Changing a minibinder against the Modifier of suppressor tRNAs

A phenylalanine on a loop marked one end of the binding site on the Modifier of suppressor tRNAs, a protein from the Ounavirinae bacteriophages. Beside it ran a tyrosine-rich strand, with glutamates and a histidine on nearby strands. All structures and binding outcomes described here came from computational prediction, and none was measured.

Target sequence: MKREINALVKPLTKTQLKAQIDKGGSLDTVYKECRRYGEILYKSDYEYTYTVNFKTNEKVTDLVTEIYISYKDLYWHFELVKGEVKTAGWSINKPAVVDL

Starting minibinder, 87 residues: GKVEAVSIPLDEDPKTVIRLTLKPSGALRLEIGDPKTNAFSTLILNRKQAKKLLKILKKRLKKSPYKEQIEKGIKILEEYLEKTKNQ

In silico complex, binder last:
């Protein structure tokens, strides 16, 4: 029964997904939709260092997960830190990273 | 891989910082926000946007107190544009 209830969840349209990004909606919703129905084209982790205090030159390093997904004739990109989607977007053009 | 952002405080509001990162994937990320609150808006730049930002940084280089940071930002933008010139 739980699997059958989950199957009732209708996929979002391309327009609804774009609106989540463009109009300040839920990035997590877009990410979960793309992960559920899309094709992962690229996934990699990298260490990202940035300065948080310019007076002391204090720096922080985060582990970022970068993901590209093909879904609904768009190329979606996401960056996650500690499991949270920090960056999300889409393009009609295939990203260069996919050709590697 | 490992990358470090080039951080450039804004002249008109030094609490606000832009960060430029050429990611290991080859994508160029711009962040703008306040590092004290970690509240940043983020954009993945294409070539046209990178060219516009390069012009902005070159114009600001003469006037800014953050010349070293701006020079590093210019280098990252030029590297991105060179690596992507066939796209």
């Amino acid at each position: 029964m739980k699997r059958e209830i989950n199957a009732l969840v209708k996929p979002l349209t391309k327009t609804q997904l774009k609106a989540q990004i463009d109009k300040g909606g839920s990035l997590d919703t877009v990410y979960k939709e793309c992960r559920r129905y899309g094709e992962i084209l690229y996934k990699s982790d990298y260490e990202y260092t940035y300065t948080v205090n310019f007076k002391t030159n204090e720096k922080v390093t985060d582990l970022v997960t970068e993901i590209y997904i093909s879904y609904k004739d768009l190329y979606w990109h996401f960056e996650l830190v500690k499991g949270e989607v920090k960056t999300a977007g889409w393009s009609i053009n295939k990203p260069a990273v996919v050709d590697l | 891989g490992k990358v470090e952002a080039v951080s450039i405080p804004l002249d008109e509001d030094p609490k606000t910082v832009i960060r430029l990162t050429l990611k290991p994937s080859g994508a160029l990320r711009l962040e703008i926000g306040d590092p004290k609150t970690n509240a940043f808006s983020t954009l993945i730049l294409n070539r046209k946007q990178a060219k516009k930002l390069l012009k902005i940084l070159k114009k600001r280089l003469k006037k800014s107190p953050y010349k070293e940071q701006i020079e590093k930002g210019i280098k990252i933008l030029e590297e991105y544009l060179e690596k992507t010139k066939n796209q």

In the starting model, the binder's first strand paired through backbone hydrogen bonds with target Glu47 and Thr49. Binder side chains lay against target Tyr46, Tyr48 and Tyr50, gathered around target Phe54, and formed salt bridges with target Glu66 and Glu79. Each round changed the running best, initially this design, and was compared with it.

Round 1 tried E4R, for which the model predicted impaired binding. Binder Glu4, on the first strand, had rested against target Thr49 and formed a salt bridge with target Lys59. The variant could not be placed reliably, but arginine presumably brought a repelling positive charge near that lysine. The change was dropped.

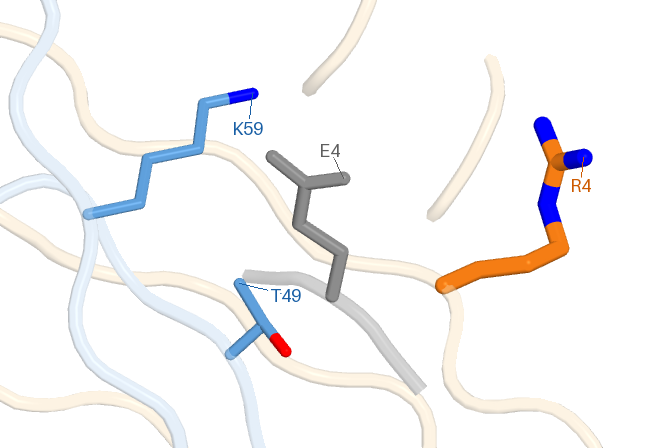
E4R overlaid on the earlier pose near target Thr49 and Lys59, with the old side chain gray, the new one orange and target residues blue. Each close-up shows one of several predicted models, with close polar atoms joined by dashes; some don't hold up in repeat predictions, and the text doesn't count them.

Round 2 combined A5F and R29H, and the predicted consequence was weakened binding. Binder Ala5, just past the first strand, had sat against target Tyr48 and Tyr50. Binder Arg29, on the fourth strand, had hydrogen bonded to target Tyr46 and paired with target Glu79. No dependable pose emerged. Phenylalanine may have been too bulky, or histidine too short and weakly charged, and neither was kept.

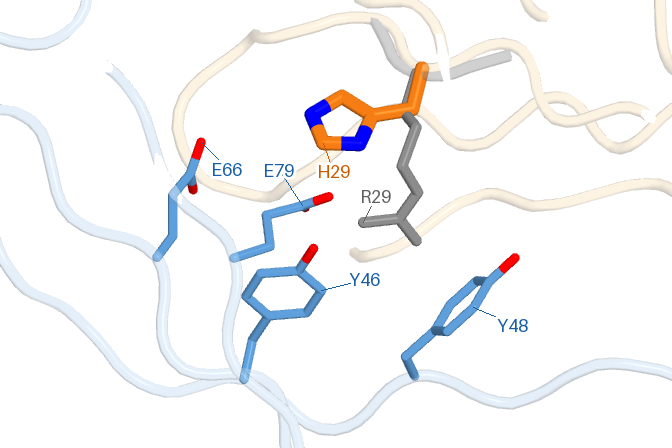
R29H overlaid on the earlier pose, with target Tyr46, Tyr48, Glu66 and Glu79.

In round 3, P9F with E31V likely left complex formation about the same, according to the model. On the binder's second strand, Phe9 touched target Phe54 as proline had. On the fourth, Val31 gave up the glutamate's hydrogen bond to target Tyr48, while binder Arg29 gained one to that tyrosine, perhaps compensating. The starting design remained the running best.

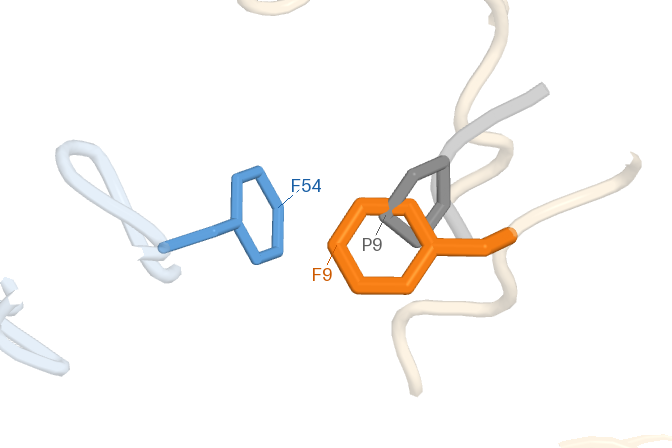
P9F beside target Phe54.

Round 4 introduced V3N and E4Y, which were predicted to hinder binding. Binder Val3 had nestled against target Tyr46 and Tyr48 while its backbone made part of the strand pairing. The variant's placement was uncertain, but a polar asparagine would suit those rings less well, and tyrosine could not replace the salt bridge to target Lys59. Both changes were discarded.

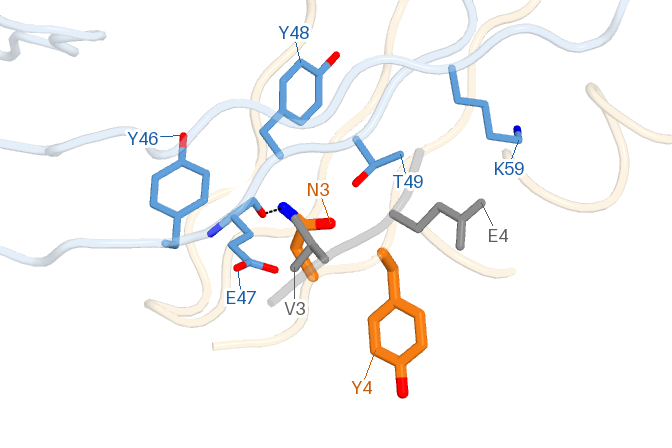
V3N and E4Y with target Tyr46, Glu47, Tyr48, Thr49 and Lys59.

In round 5, K2R and I44R probably left the modelled binder holding the target more tightly. Binder Arg2 kept the lysine's contact with target Glu47 and added a salt bridge to it. On the binder's fifth strand, Arg44 lay against target His77 as isoleucine had, and also hydrogen bonded to target Tyr68. Either new polar contact could have contributed, and both changes entered the running best.

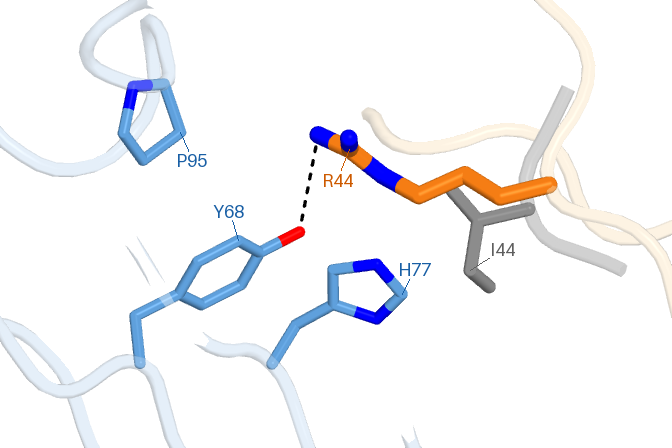
I44R with target Tyr68, His77 and Pro95.

For A5M with V17Y in round 6, the model reported greatly impaired binding. Binder Ala5 had touched target Tyr48, with its backbone bonded to target Thr49, and binder Val17 on the third strand had met target Phe54. Both replacements were larger, so crowding was plausible, although there was no trustworthy pose to confirm it. The pair was set aside.

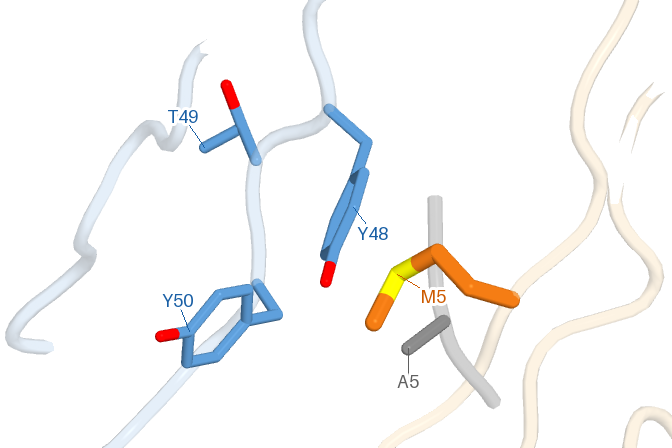
A5M with target Tyr48, Thr49 and Tyr50.

Round 7 paired A5Y with E31L, and the computed consequence was much weaker binding. The model found no convincing arrangement. Leucine could not keep binder Glu31's hydrogen bond to target Tyr48, but that loss had been tolerated in round 3. Suspicion therefore fell more on the large ring at binder position 5, close to the paired backbones. Neither change was carried forward.

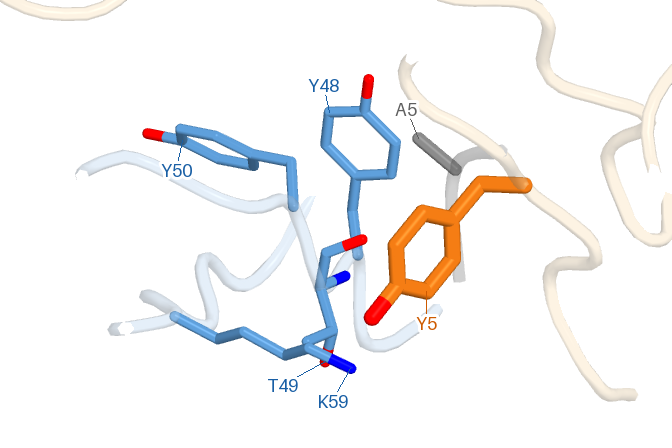
A5Y overlaid on the earlier pose, with target Tyr48, Thr49, Tyr50 and Lys59.

In round 8, E4D and P24S were predicted to strongly disfavor complex formation. The variant had no reliable pose. Aspartate kept the charge of binder Glu4 but may have been too short to reach target Lys59. Serine removed the ring of binder Pro24, which had leaned on target Tyr46, and may also have loosened its loop. The running best stayed as it was.

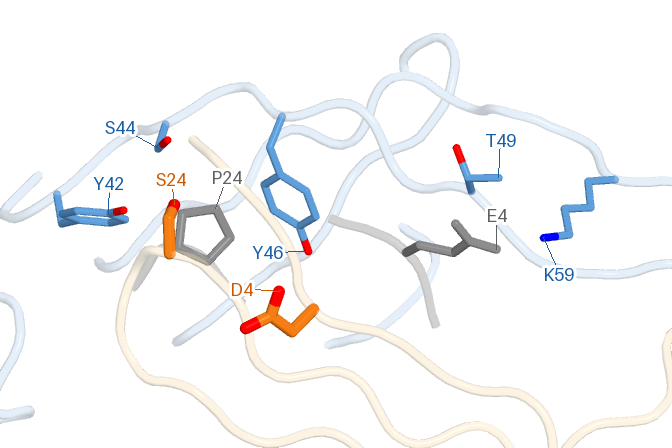
E4D and P24S overlaid on the earlier pose, with target Tyr42, Tyr46, Thr49 and Lys59.

Round 9 tested K23L alone, and it was predicted to help binding greatly. Binder Lys23, on the third strand, had touched target Tyr46 and formed salt bridges with target Glu66 and Glu79. Leucine kept only the tyrosine contact, and binder Arg44 took over the glutamates. The lysine had apparently been competing with that arginine for one acidic patch, so replacing it gave the tyrosine a nonpolar neighbor without leaving the acids unpaired. K23L joined the running best.

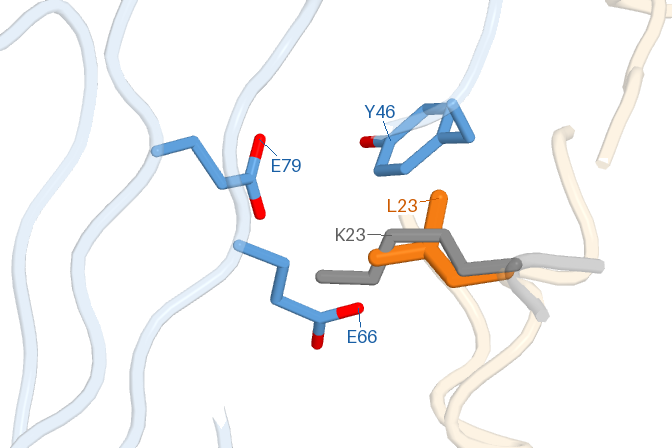
K23L with target Tyr46, Glu66 and Glu79.

In round 10, E31W and R44M probably left the modelled binder holding the target far less tightly. Methionine could not reproduce binder Arg44's salt bridges to target Glu66 and Glu79 or its hydrogen bond to target Tyr68. Tryptophan added bulk where binder Glu31 had bonded to target Tyr48. The complex was too uncertain to show new contacts, and both changes were rejected.

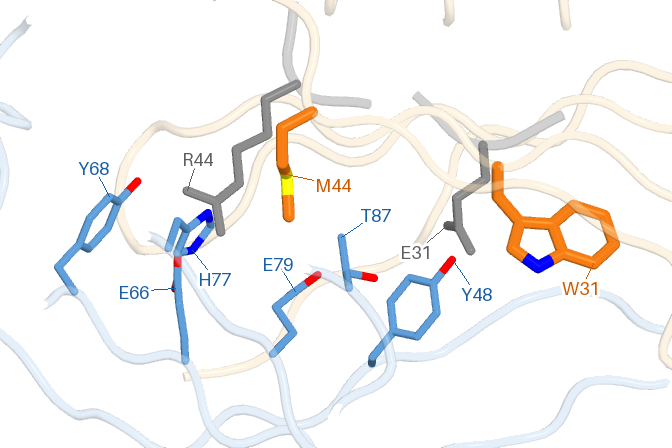
R44M and E31W with target Tyr48, Glu66, Tyr68, His77 and Glu79.

The model's output for P24V with R44V, in round 11, was severely impaired binding. Again no pose could be trusted. Valine at binder position 44 had neither the length nor the charge to engage the target glutamates, though replacing binder Pro24 beside target Tyr46 could also have mattered. The round 9 design remained the running best.

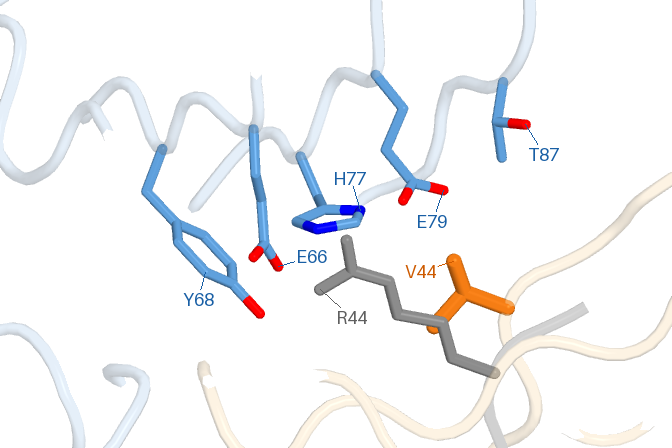
R44V with target Glu66, Tyr68, His77, Glu79 and Thr87.

Round 12 brought G26K and A39D, with weakened binding as the predicted consequence. These positions, on the binder's fourth and fifth strands, made no lasting contact with the target before or after, so the contacts did not explain the result. An effect on the binder's own fold was one possibility. The changes were dropped.

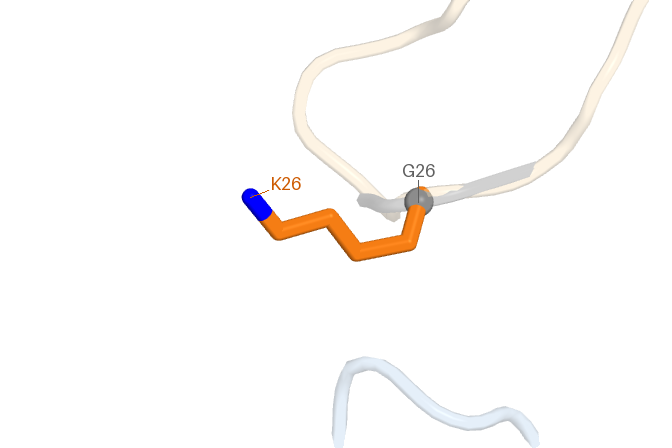
G26K, with no target residue near enough to be drawn.

In round 13, R2K with P14A likely favored complex formation, by the model's estimate. Restoring binder Lys2 kept the contact with target Glu47 but gave up the salt bridge. In a binder loop, Ala14 settled against target Phe54, which proline had only grazed. That closer nonpolar contact was a plausible source of the gain, although neither change was tested alone. Both were carried forward.

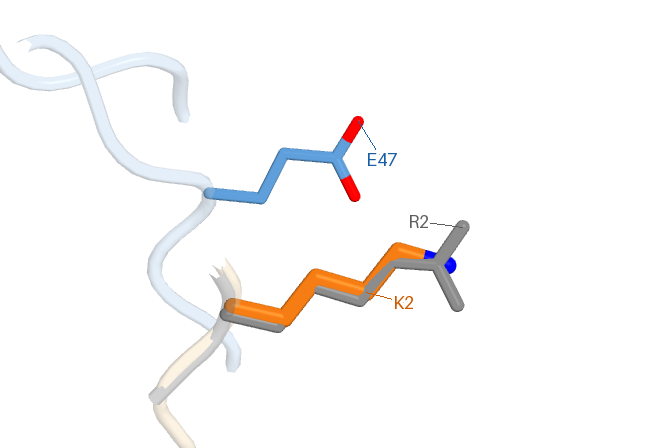
R2K beside target Glu47.

Round 14 tried E4A and V17Y, which were predicted to hinder binding severely. Binder Ala4 lost the glutamate's hold on target Thr49 and Lys59. Binder Val3 also lost its backbone bond to target Glu47 and its contact with target Tyr48, while binder Gly1 bonded to target Asp45, suggesting a disturbed strand pairing. Binder Tyr17 still met target Phe54 and added a hydrogen bond to the backbone of target Thr51, but the new bonds evidently did not offset the losses. The variant was discarded.

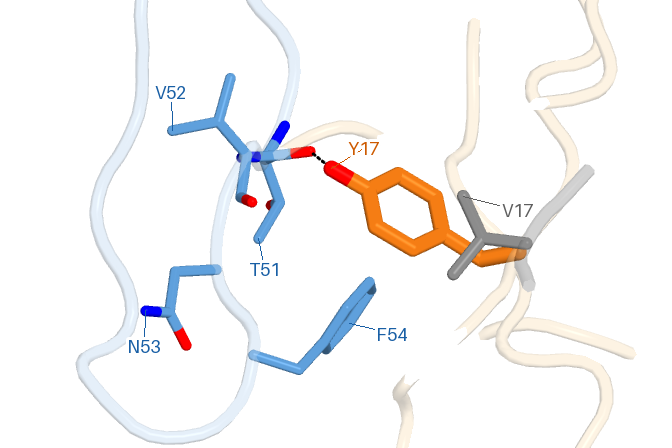
V17Y with target Thr51, Val52, Asn53 and Phe54.

In round 15, K2I and R19K probably left the binder attached far less tightly in the model. Binder Ile2 still touched target Glu47, and binder Lys19, on the third strand, still lay against target Tyr50. Binder Val3 lost contact with target Tyr48, which hardly explained so large a drop. Removing a positive charge near the glutamate, or arginine's flat end group from the tyrosine, may have contributed. Neither change was kept.

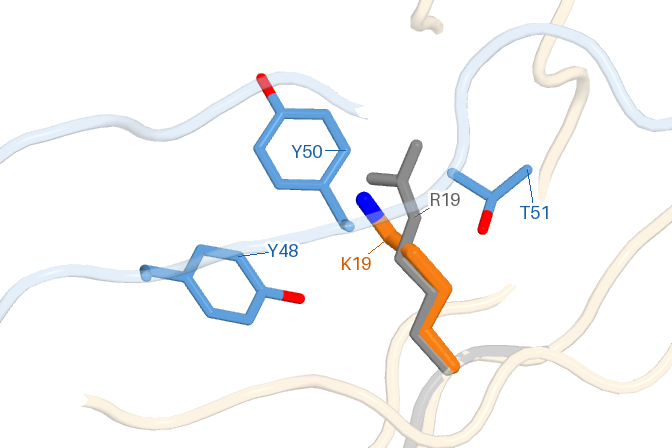
R19K with target Tyr48, Tyr50 and Thr51.

For T21Y with L23K in round 16, the model gave greatly impaired binding. Binder Tyr21 touched target Tyr48 as threonine had, while binder Lys23 returned to target Glu66 and Glu79 without keeping leucine's contact with target Tyr46. Binder Val3 came away from target Tyr48, and binder Ser25 from target Tyr42 and Glu66. The result agreed with round 9, though the bulky tyrosine may have shared the blame. The running best was unchanged.

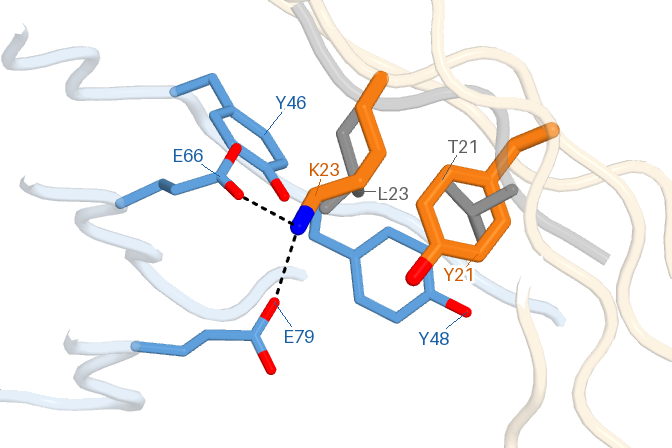
L23K and T21Y with target Tyr46, Tyr48, Glu66 and Glu79.

Round 17 combined V3G and T42Q, and the computed consequence was much weaker binding. Binder Gly3 preserved the backbone pairing but had no side chain to cover target Tyr46 and Tyr48, and binder Lys2 lost touch with target Glu47. On the binder's fifth strand, Gln42 stayed against target Thr87 and gained a hydrogen bond to target His77. The lost packing and glycine's flexibility seemed the likelier causes, and the pair was dropped.

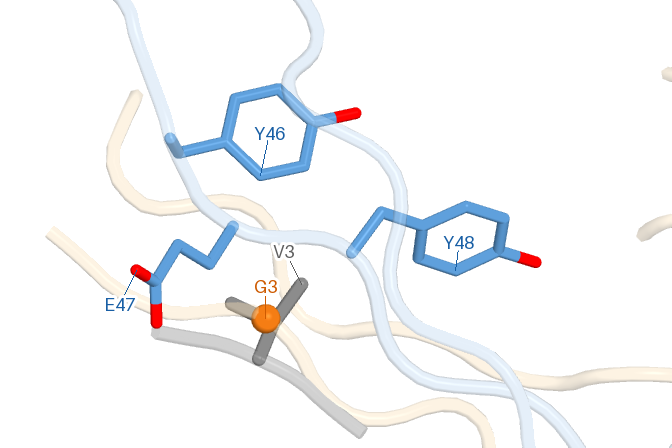
V3G with target Tyr46, Glu47 and Tyr48.

In round 18, V3K with S7F likely disfavored complex formation, according to the model. Binder Lys3 kept the backbone pairing and the contact with target Tyr46 but lost target Tyr48. On the binder's second strand, Phe7 met target Phe54 as serine had and also reached target Thr51. Valine's branched shape may have fitted the tyrosines better than lysine's flexible chain. Neither change was adopted.

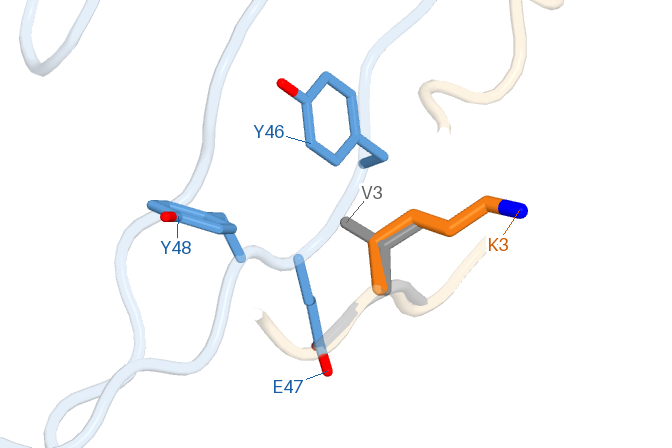
V3K with target Tyr46, Glu47 and Tyr48.

Round 19 tested R44V alone, and it was predicted to hinder binding greatly. Binder Val44 only brushed target His77, and the arginine's links to target Glu66, Glu79 and Tyr68 disappeared. A new hydrogen bond from binder Thr21 to target Tyr48 did not make up for them. Unlike rounds 10 and 11, this round tied the loss to position 44 itself, and the arginine was retained.

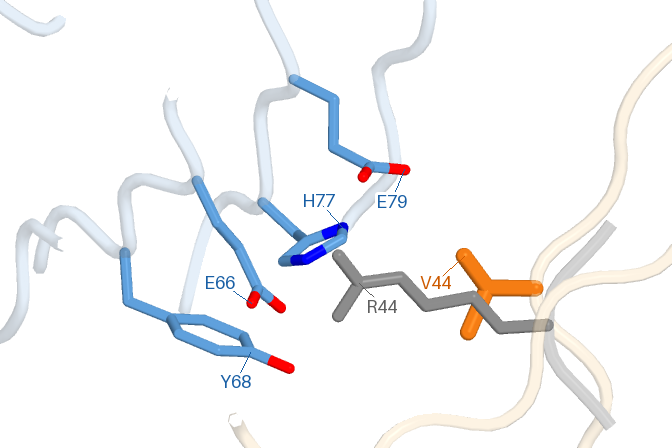
R44V with target Glu66, Tyr68, His77 and Glu79.

The overall best was the round 13 design, which had a confidently modelled interface and was predicted to bind far better than the start. It carried P14A, K23L and I44R, with position 2 back at its original lysine.

Final sequence: GKVEAVSIPLDEDAKTVIRLTLLPSGALRLEIGDPKTNAFSTLRLNRKQAKKLLKILKKRLKKSPYKEQIEKGIKILEEYLEKTKNQ

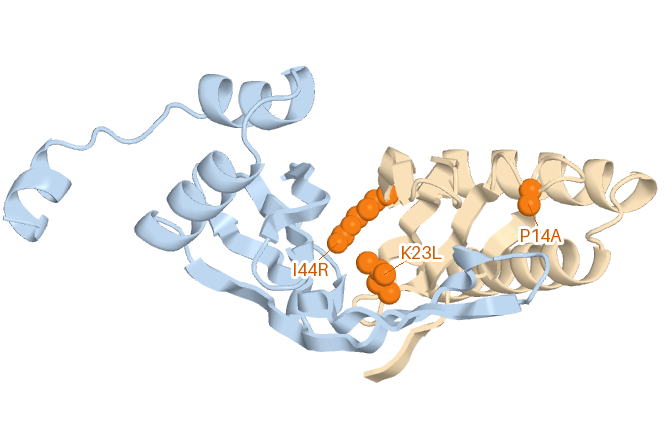
The whole final complex, with the target pale blue, the binder pale orange and side chains that differ from the start as orange spheres.

The predictions favored a binder whose first strand paired with target Glu47 and Thr49. Along that stretch of the binder, they favored a branched nonpolar Val3 against target Tyr46 and Tyr48, an acidic Glu4 long enough to reach target Lys59, and a small Ala5. Every variant altering these positions fared worse, although only E4R was tested alone. Around target Phe54, the favored design used compact binder side chains, including Ala14 and Val17, and no variant adding an aromatic ring there brought a gain.

The clearest predicted preferences were for a long, positive binder Arg44 serving target Glu66, Glu79 and Tyr68 and, alongside it, a nonpolar binder Leu23 on target Tyr46. The predictions argued against a competing lysine at binder position 23, a short nonpolar residue at 44 and a positive charge at 4. With less certainty, because those changes came in pairs, they also argued against bulk at binder positions 5, 17 and 21, and against replacing binder Arg19, Pro24 or Arg29 along the target's tyrosines.